# Reading the interface of a minibinder against a DUF4411 protein

The target is a DUF4411 family protein from Lactobacillaceae, or possibly one domain of it.

Target sequence: MSGYLIDSNILIVSNRNYRQDYFPVVWDFFKNNQDVYISNYVYDELLKLNDDLCQWTKNNYKNRVLPLEDSVTEYTKVINYVVSSGKWKPAGYEQWSNDVDKADPWLIAYALKHGFTIVTDENNTGPNGGSTNNEPKIPFVASYFKVDTINFWELLNRKHFKAQ

Starting binder, 70 residues: GEEEEEDPLEVVIQVLVKILEPILRQLGKDDGIDEEEVEEIIEYLEEKLEQAENPEDIEEVVEEFVEFRR

The predicted pose of the binder on its target:
């Protein structure tokens, strides 16, 4: 089974760059591809913006919101890896461990449990043989769990998006 | 024990306590479980997590929690 779980920046950047009234084809893409989803954490984040993206999300994506908490077993494995592997020093892993509403580990956990592909424009960077004070990155951590990550351009390519 | 540098095991335990409490409270509301009984279950899970000696123990406690709700 395939499905795509997009992070909040995919919609936020799209709203900034492809205003809804000038680029309806972009917003039709998000609306019409029924295997593209957001997490409950992304949904809540978008609602706090209280802008036209918030309104679009309520109107079009309420049935595309996945409750990530059903992946708590997988979430535990992700946090164990990030905190206990020795690849991140406390300053690094605390970015994920101190905020239980941080979407990043939940995205990986859910994708691991249900076989989703994560869509993120985050770079695939991580520790190079030692440990780091930098925040864990979704593609690096997801790779350990064999969870696929792609960027937004690759999602468009897979869905054969054309601006025509 | 003694409070030295941050123990990775304790960090994970504290994360899980923070996420499991709200999940359990919501599950209790959904199933109509008495709030005092939900608190006892939460305390039990916290005690089990605090007894963990390694990351695998933590994972086992979480798995027991998931199976218990079934």
């Amino acid at each position: 089974m395939s499905g795509y779980l997009i992070d909040s920046n995919i919609l936020i950047v799209s709203n900034r760059n492809y205003r809804q009234d000038y680029f309806p084809v972009v917003w039709d893409f998000f609306k019409n591809n029924q295997d593209v989803y957001i997490s409950n954490y992304v949904y809540d984040e978008l609602l706090k913006l209280n802008d036209d993206l918030c309104q679009w999300t309520k109107n079009n994506y309420k049935n595309r919101v996945l409750p990530l908490e059903d992946s708590v077993t997988e979430y535990t494995k992700v946090i164990n890896y990030v905190v206990s592997s020795g690849k991140w020093k406390p300053a690094g892993y605390e970015q994920w461990s101190n905020d239980v509403d941080k979407a990043d580990p939940w995205l990986i956990a859910y994708a691991l449990k249900h076989g989703f592909t994560i869509v993120t424009d985050e770079n695939n960077t991580g520790p190079n043989g030692g440990s780091t004070n930098n925040e864990p990155k979704i593609p690096f951590v997801a790779s350990y769990f064999k969870v696929d990550t792609i960027n937004f351009w690759e999602l468009l390519n897979r869905k054969h998006f054309k601006a025509q | 024990g003694e409070e030295e540098e941050e123990d990775p095991l304790e960090v994970v335990i504290q994360v899980l306590v923070k996420i499991l409490e709200p999940i359990l409270r919501q599950l209790g509301k959904d199933d109509g479980i008495d709030e005092e009984e939900v608190e006892e279950i939460i305390e039990y899970l916290e005690e089990k997590l605090e007894q963990a000696e390694n990351p695998e123990d933590i994972e086992e406690v979480v798995e027991e929690f998931v199976e218990f709700r079934r």

The site is largely helical, with target residues V72, Y75, I79, V83, Y93, V100 and W106 offering nonpolar surface beside polar T76, K77 and N80. The binder meets it with helices 1 and 3. Every structure and outcome here is a computed prediction, untested by experiment.

Each mutant is compared with the reference, the best design so far, which is initially the starting binder. Edited residues always belong to the binder, and the residues they touch belong to the target.

## P8Y and V15S

In helix 1, P8 rests on target S84, and V15 on Y75, I79 and S97. Does predicted binding survive P8Y and V15S intact?

Result: No, it weakens, and the reference stays. Y8 spreads over target V83, S84 and Y93. S15 hydrogen-bonds to the backbone of S97 but leaves Y75 and I79. That lost nonpolar contact may matter, though the tyrosine could equally be responsible.

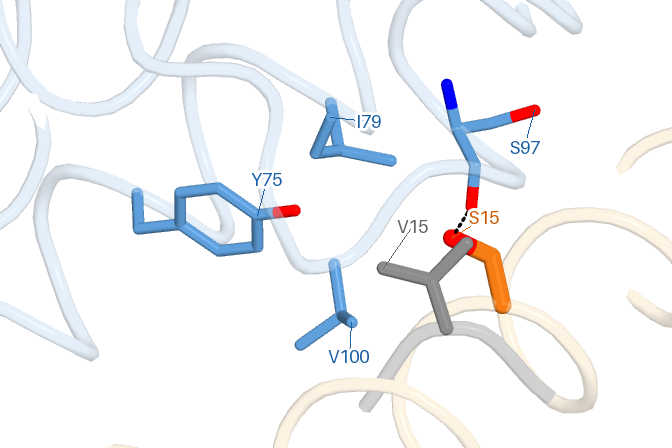
V15S beside target Y75, I79, S97 and V100, with the old side chain gray, the new one orange and target residues blue. Throughout, dashed lines are the polar contacts of just the one model drawn; the discussion ignores those that don't recur across predictions.

## E6F and P55L

E6, in helix 1, lies near the like-charged target E94. P55, in helix 3, touches N80 and hydrogen-bonds to it through the backbone. If we make E6F and P55L, do we lose predicted affinity?

Result: Yes, it falls. F6 removes the repulsion and meets target Y93, but L55 touches N80 without the hydrogen bond, and binder V12 leaves I79 and V83. The loosened packing may outweigh the aromatic contact.

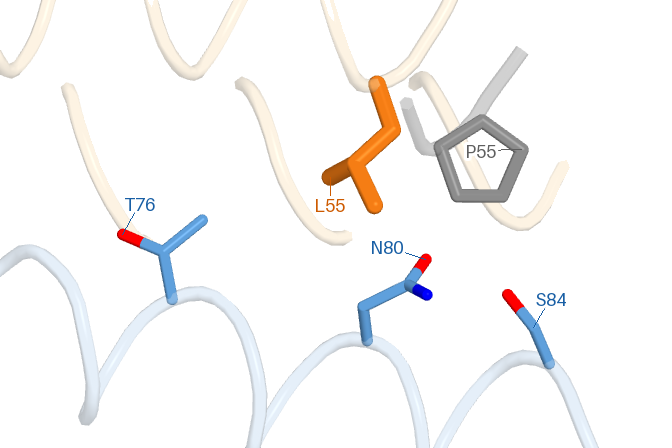
P55L with target T76, N80 and S84.

## E59A and E63N

In helix 3, E59 lies against target K77 and hydrogen-bonds to N80, while E63 grazes T73. Is the E59A/E63N mutant predicted to bind less well than the reference?

Result: Yes, less well. Neither new residue keeps a steady contact, and binder P55 loses N80 too. The shorter side chains probably cannot reach the target helix.

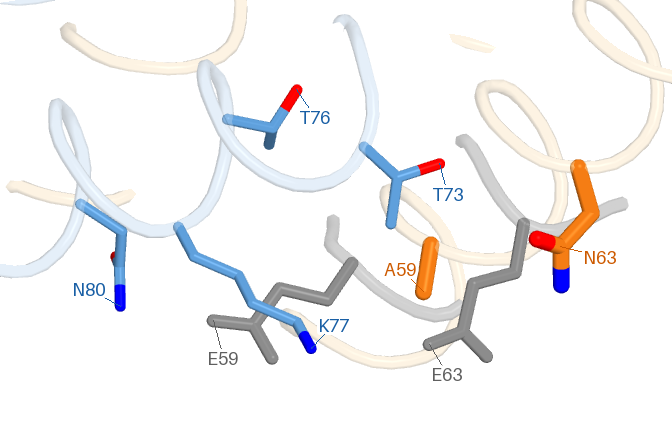
E59A and E63N facing target T73, T76, K77 and N80.

## P8Q and R69V

P8 touches target S84, while R69, at the end of helix 3, has no lasting contact. Does modelled binding survive P8Q and R69V intact?

Result: Yes, and it improves, so this mutant becomes the reference. Q8 lies against target V83 and hydrogen-bonds to its backbone, which proline cannot do as a donor. V69 makes no steady contact. Glutamine is the visible explanation, but an indirect contribution from valine remains possible.

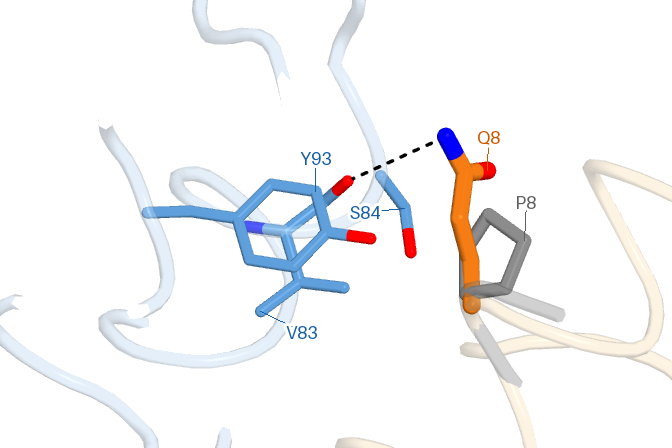
P8Q near target V83, S84 and Y93.

## I19D and L20V

In helix 1, I19 nestles against target Y75, V100 and W106, and L20 brushes V72. If we make I19D and L20V, do we lose expected affinity?

Result: Yes, it drops. D19 keeps only V100, and although V20 reaches Y75, binder V11, V12 and V15 each lose a contact. A carboxylate is costly to strip of water and probably suits this nonpolar patch poorly.

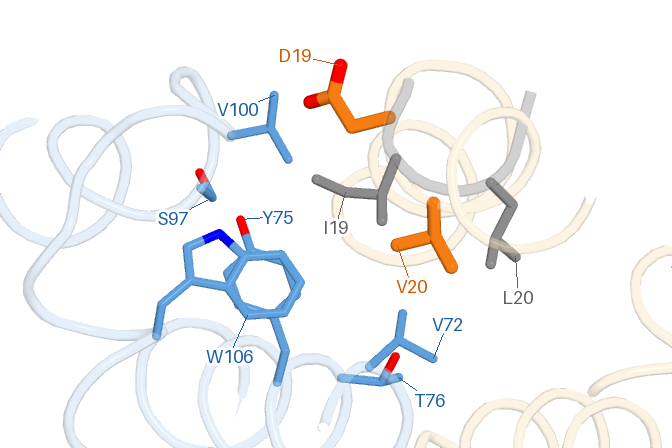
I19D and L20V among target V72, Y75, T76, S97, V100 and W106.

## V12N and I19M

V12, in helix 1, sits against target I79, N80 and V83, and I19 against Y75, V100 and W106. Is the V12N/I19M mutant predicted to bind less well than the reference?

Result: Yes, far less well, and no reliable placement emerges. Asparagine brings a polar amide to a mostly nonpolar spot, and methionine is longer than isoleucine. Either could upset the fit.

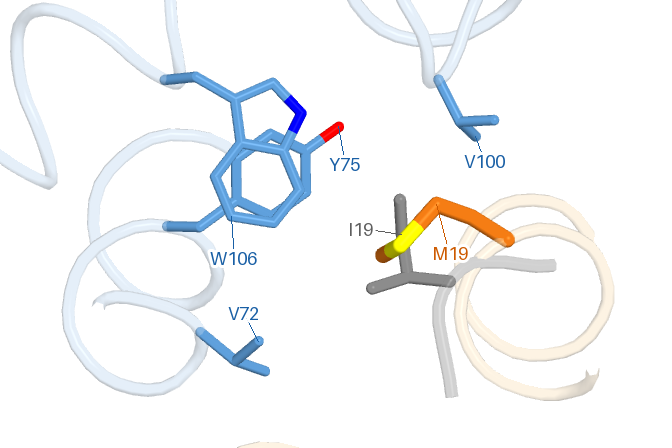
I19M with target V72, Y75, V100 and W106, the mutant laid onto the earlier design's pose.

## Q8N and L16R

Q8 touches target V83 and bonds to its backbone. L16, midway along helix 1, rests on T76. Does predicted binding survive Q8N and L16R intact?

Result: No, it weakens sharply, leaving the binder's position uncertain. Asparagine may be too short for the hydrogen bond, and arginine may crowd the interface with a bulky charge. This pair cannot separate the two.

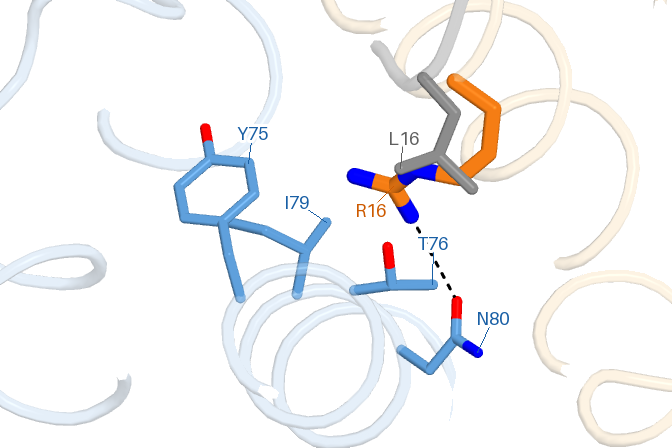
L16R beside target Y75, T76, I79 and N80.

## V12F and I58V

V12 contacts target I79, N80 and V83, while I58, in helix 3, only skims T76 and N80. If we make V12F and I58V, do we lose predicted affinity?

Result: Yes, a great deal, and no trustworthy complex forms. Both substitutions tried at position 12 accompany severe losses, suggesting a space suited to a small nonpolar side chain, though neither comes alone.

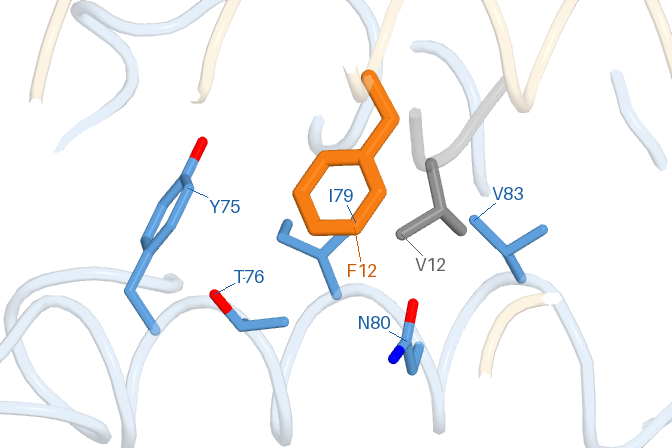
V12F with target Y75, T76, I79, N80 and V83.

## E59R and V62L

In helix 3, E59 engages target K77 and N80, and V62 lies on V72 and T76. Is the E59R/V62L mutant expected to bind less well than the reference?

Result: Yes, much less well, with no dependable binding arrangement. Arginine would put a positive charge beside target K77, and leucine adds bulk between the helices. Repulsion and crowding are both plausible.

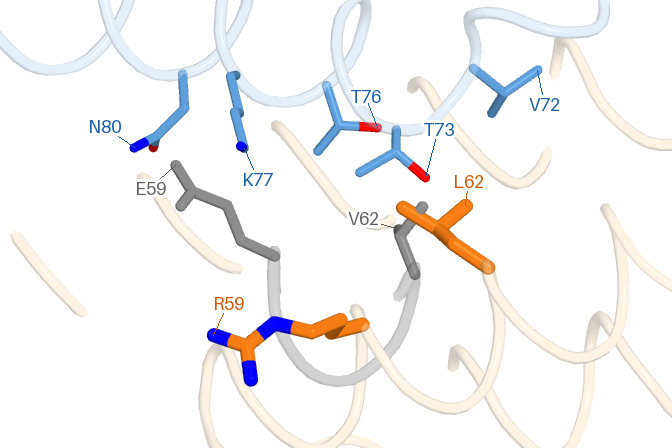
V62L and E59R opposite target V72, T73, T76, K77 and N80.

## L16D and I19L

L16 touches target T76, and I19 touches Y75, V100 and W106. Does modelled binding survive L16D and I19L intact?

Result: No, it weakens greatly, and the binder shifts. D16 hydrogen-bonds to target N80, L19 meets Y75, I79, S97 and V100 but leaves W106, and binder Q8 and V11 lose V83. Aspartate may seek a polar partner at the expense of the original fit.

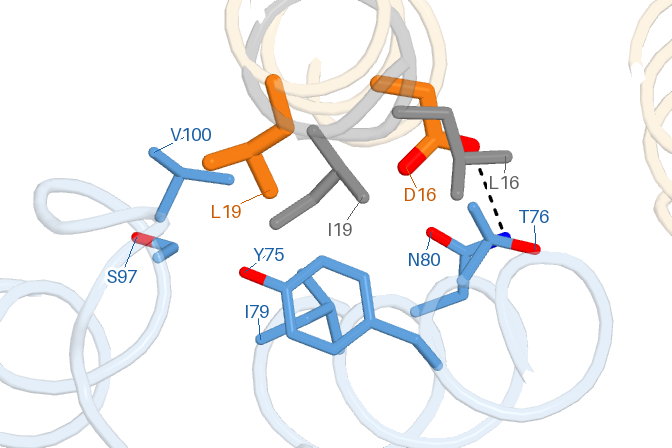
I19L and L16D with target Y75, T76, I79, N80, S97 and V100, the old binder laid onto the new pose.

## Q8L and K18E

Q8 touches and hydrogen-bonds to target V83, while K18, also in helix 1, leans on V100. If we make Q8L and K18E, do we lose computed affinity?

Result: Yes, it falls steeply. L8 contacts V83 and Y93 without a hydrogen bond, binder V11 loses Y93, and E18 still touches V100. These modest changes hardly explain so large a loss, though E18 might be repelled by neighboring target D101.

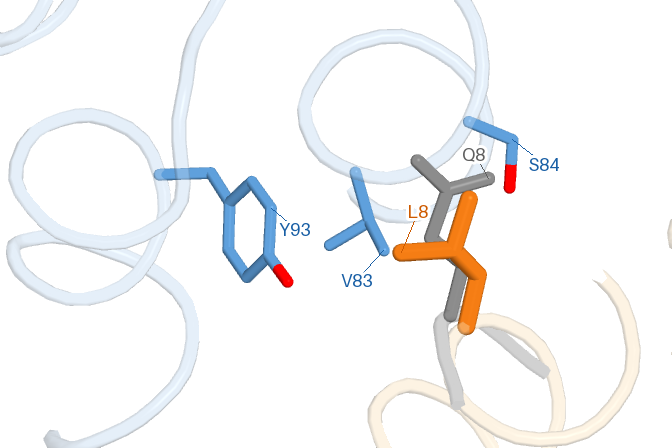
Q8L beside target V83, S84 and Y93.

## Q8I and E59N

Q8 hydrogen-bonds to the backbone of target V83, and E59 meets K77 and N80. Is the Q8I/E59N mutant predicted to bind less well than the reference?

Result: Yes, far less well, and its placement is unresolved. Isoleucine's side chain cannot hydrogen-bond, while asparagine has neither glutamate's reach nor its charge. Weakening both helices at once may be too much.

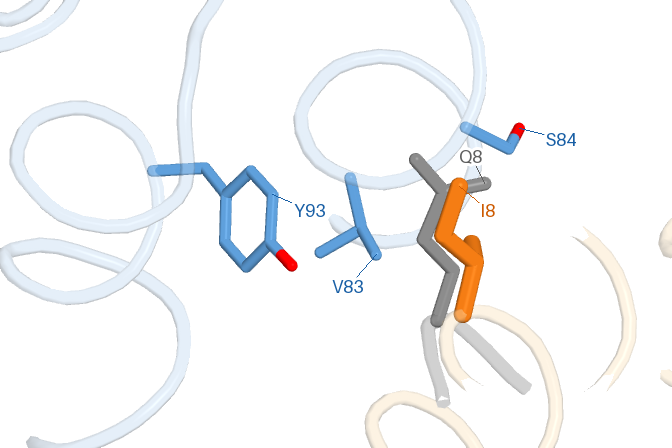
Q8I with target V83, S84 and Y93.

## P22K and I58L

P22, in helix 1, has no steady contact, and I58 grazes target T76 and N80. Does predicted binding survive P22K and I58L intact?

Result: Yes, and it improves, so both edits enter the reference. K22 touches target L68 and forms a salt bridge with D101, while binder I23 gains L68, E69 and V72. L58 merely brushes N80. The charge pair is a likely contributor, and removing proline may also steady the helix, but neither edit is tested alone.

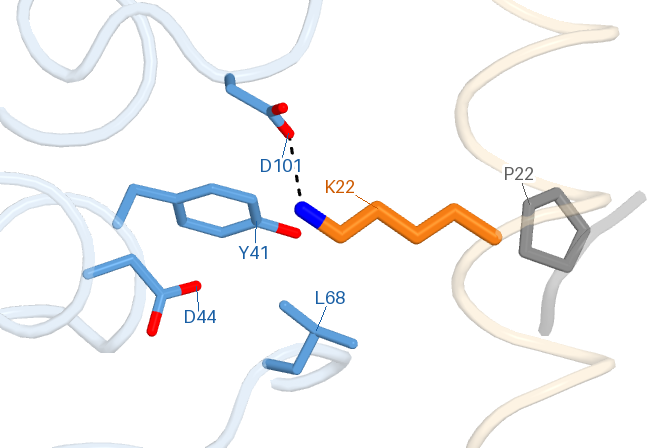
P22K near target Y41, D44, L68 and D101.

## I19A and K22R

I19 now touches target Y41, V100 and W106, and K22 contacts L68 and pairs with D101. If we make I19A and K22R, do we lose predicted affinity?

Result: No, it is roughly kept, and the reference stays. A19 retains only W106. R22 preserves the salt bridge and both touches and hydrogen-bonds to Y41, perhaps offsetting the packing that alanine gives up.

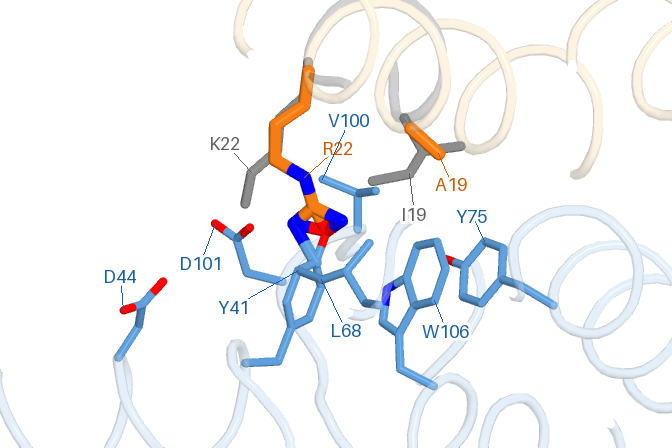
K22R and I19A with target Y41, D44, L68, Y75, V100, D101 and W106.

## I19V and P55I

I19 contacts target Y41, V100 and W106, and P55 rests on N80. Is the I19V/P55I mutant predicted to bind less well than the reference?

Result: No, it is predicted to bind better and becomes the reference. V19 fits against target V72, Y75, V100 and W106, and I55 keeps N80. Binder Q8 gains S84 and E59 forms a salt bridge with K77, though V12 loses I79 and N80. Valine may let the helix settle better, but the credit belongs to the pair.

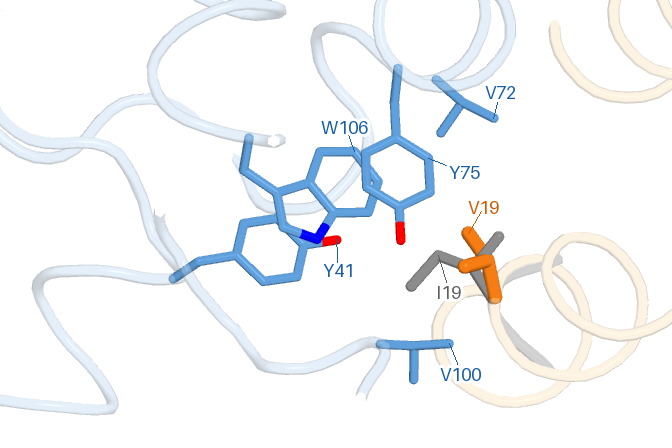
I19V among target Y41, V72, Y75, V100 and W106.

## V15S and E59M

V15 lies on target Y75, I79 and S97, and E59 pairs with K77. Does expected binding survive V15S and E59M intact?

Result: Yes, essentially intact, and the reference stays. S15 again trades Y75 and I79 for a hydrogen bond to the S97 backbone. M59 stretches over target T73, T76 and K77, perhaps replacing the salt bridge with packing. Serine at 15 can thus be tolerated, so its part in the earlier loss remains uncertain.

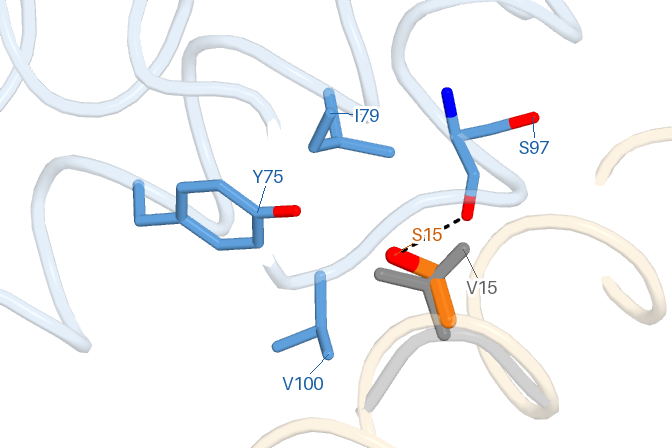
V15S with target Y75, I79, S97 and V100.

## Q8N and E59L

Q8 now touches target V83 and S84, and E59 forms its salt bridge with K77. If we make Q8N and E59L, do we lose modelled affinity?

Result: No, it is about the same, and the reference stays. N8 keeps both contacts, and L59 lies against T76 and K77. Position 59 apparently can do without charge if it supplies packing. Tolerance of asparagine here also points toward L16R in the earlier loss, although the reference has since changed.

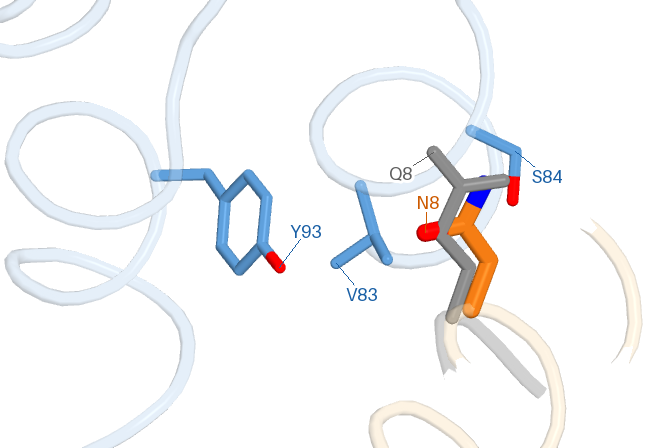
Q8N near target V83, S84 and Y93.

## L27Q and I55A

L27, in helix 1, touches target E69, and I55 touches N80. Is the L27Q/I55A mutant predicted to bind less well than the reference?

Result: Yes, less well. Both new side chains only graze their partners, binder Q8 loses S84, and the salt bridge from E59 to target K77 disappears. These outer contacts may help hold the helices in place.

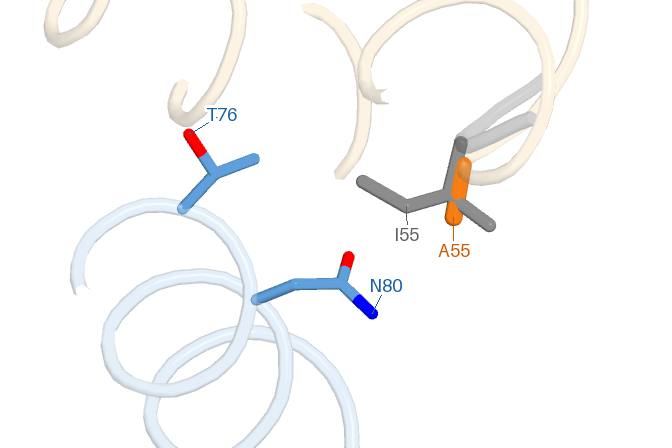
I55A beside target T76 and N80.

## L16F and V69A

L16 rests on target T76, and V69 brushes target E69. Does predicted binding survive L16F and V69A intact?

Result: No, it weakens, and the reference stays. F16 contacts V72 instead of T76, A69 touches E69, and binder E59 loses its salt bridge. With arginine, aspartate and phenylalanine all accompanying losses, position 16 seems to need leucine's shape as well as its nonpolar character.

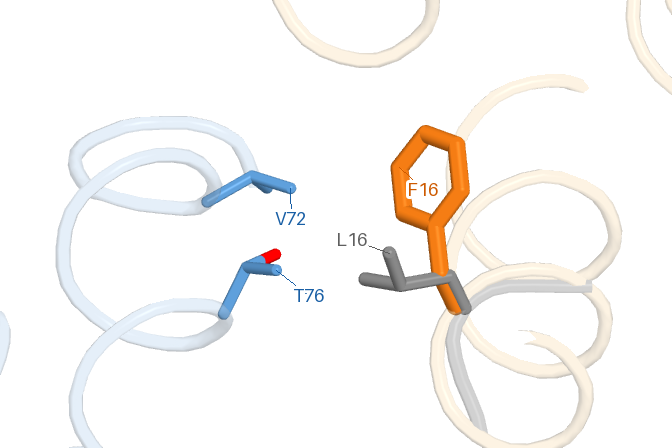
L16F with target V72 and T76.

## The best design

The best design carries P8Q, I19V, P22K, P55I, I58L and R69V. It is predicted to bind far better than the start, with a confidently modelled interface.

Final sequence: GEEEEEDQLEVVIQVLVKVLEKILRQLGKDDGIDEEEVEEIIEYLEEKLEQAENIEDLEEVVEEFVEFVR

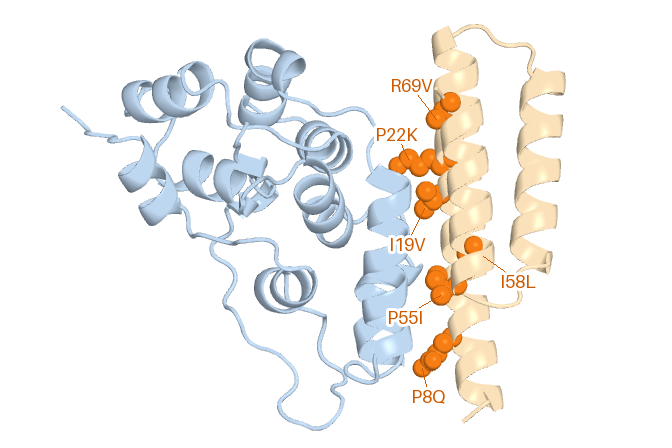
The whole final complex, with the target pale blue, the binder pale orange and side chains that differ from the start as orange spheres.

## What this target wants

Because edits come in pairs, each preference is an inference. The predictions favor a row of modest aliphatic side chains along binder helix 1: V11 and V12 at target V83, V15 at Y75 and I79, L16 at T76, and V19 among V72, Y75, V100 and W106. Positions 12 and 16 appear least forgiving, while serine at 15 and alanine at 19 are tolerated with suitable partner edits.

Around that row, they favor an amide at binder position 8 beside target V83 and S84, lysine or arginine at 22 for target D101, and binder I23 and L27 against the target's L68–E69 loop. In helix 3, they favor I55 on target N80, binder V62 and F65 on target V72, and glutamate, methionine or leucine at 59 against target K77.

The changes to avoid, on these predictions, are polar or aromatic side chains at 12, charged or aromatic ones at 16, aspartate or the longer reach of methionine or leucine at 19, and large hydrophobic ones at 8. Reversing the charge at 18 or 59, enlarging 62 and shortening 55 or 59 to alanine also accompany predicted losses.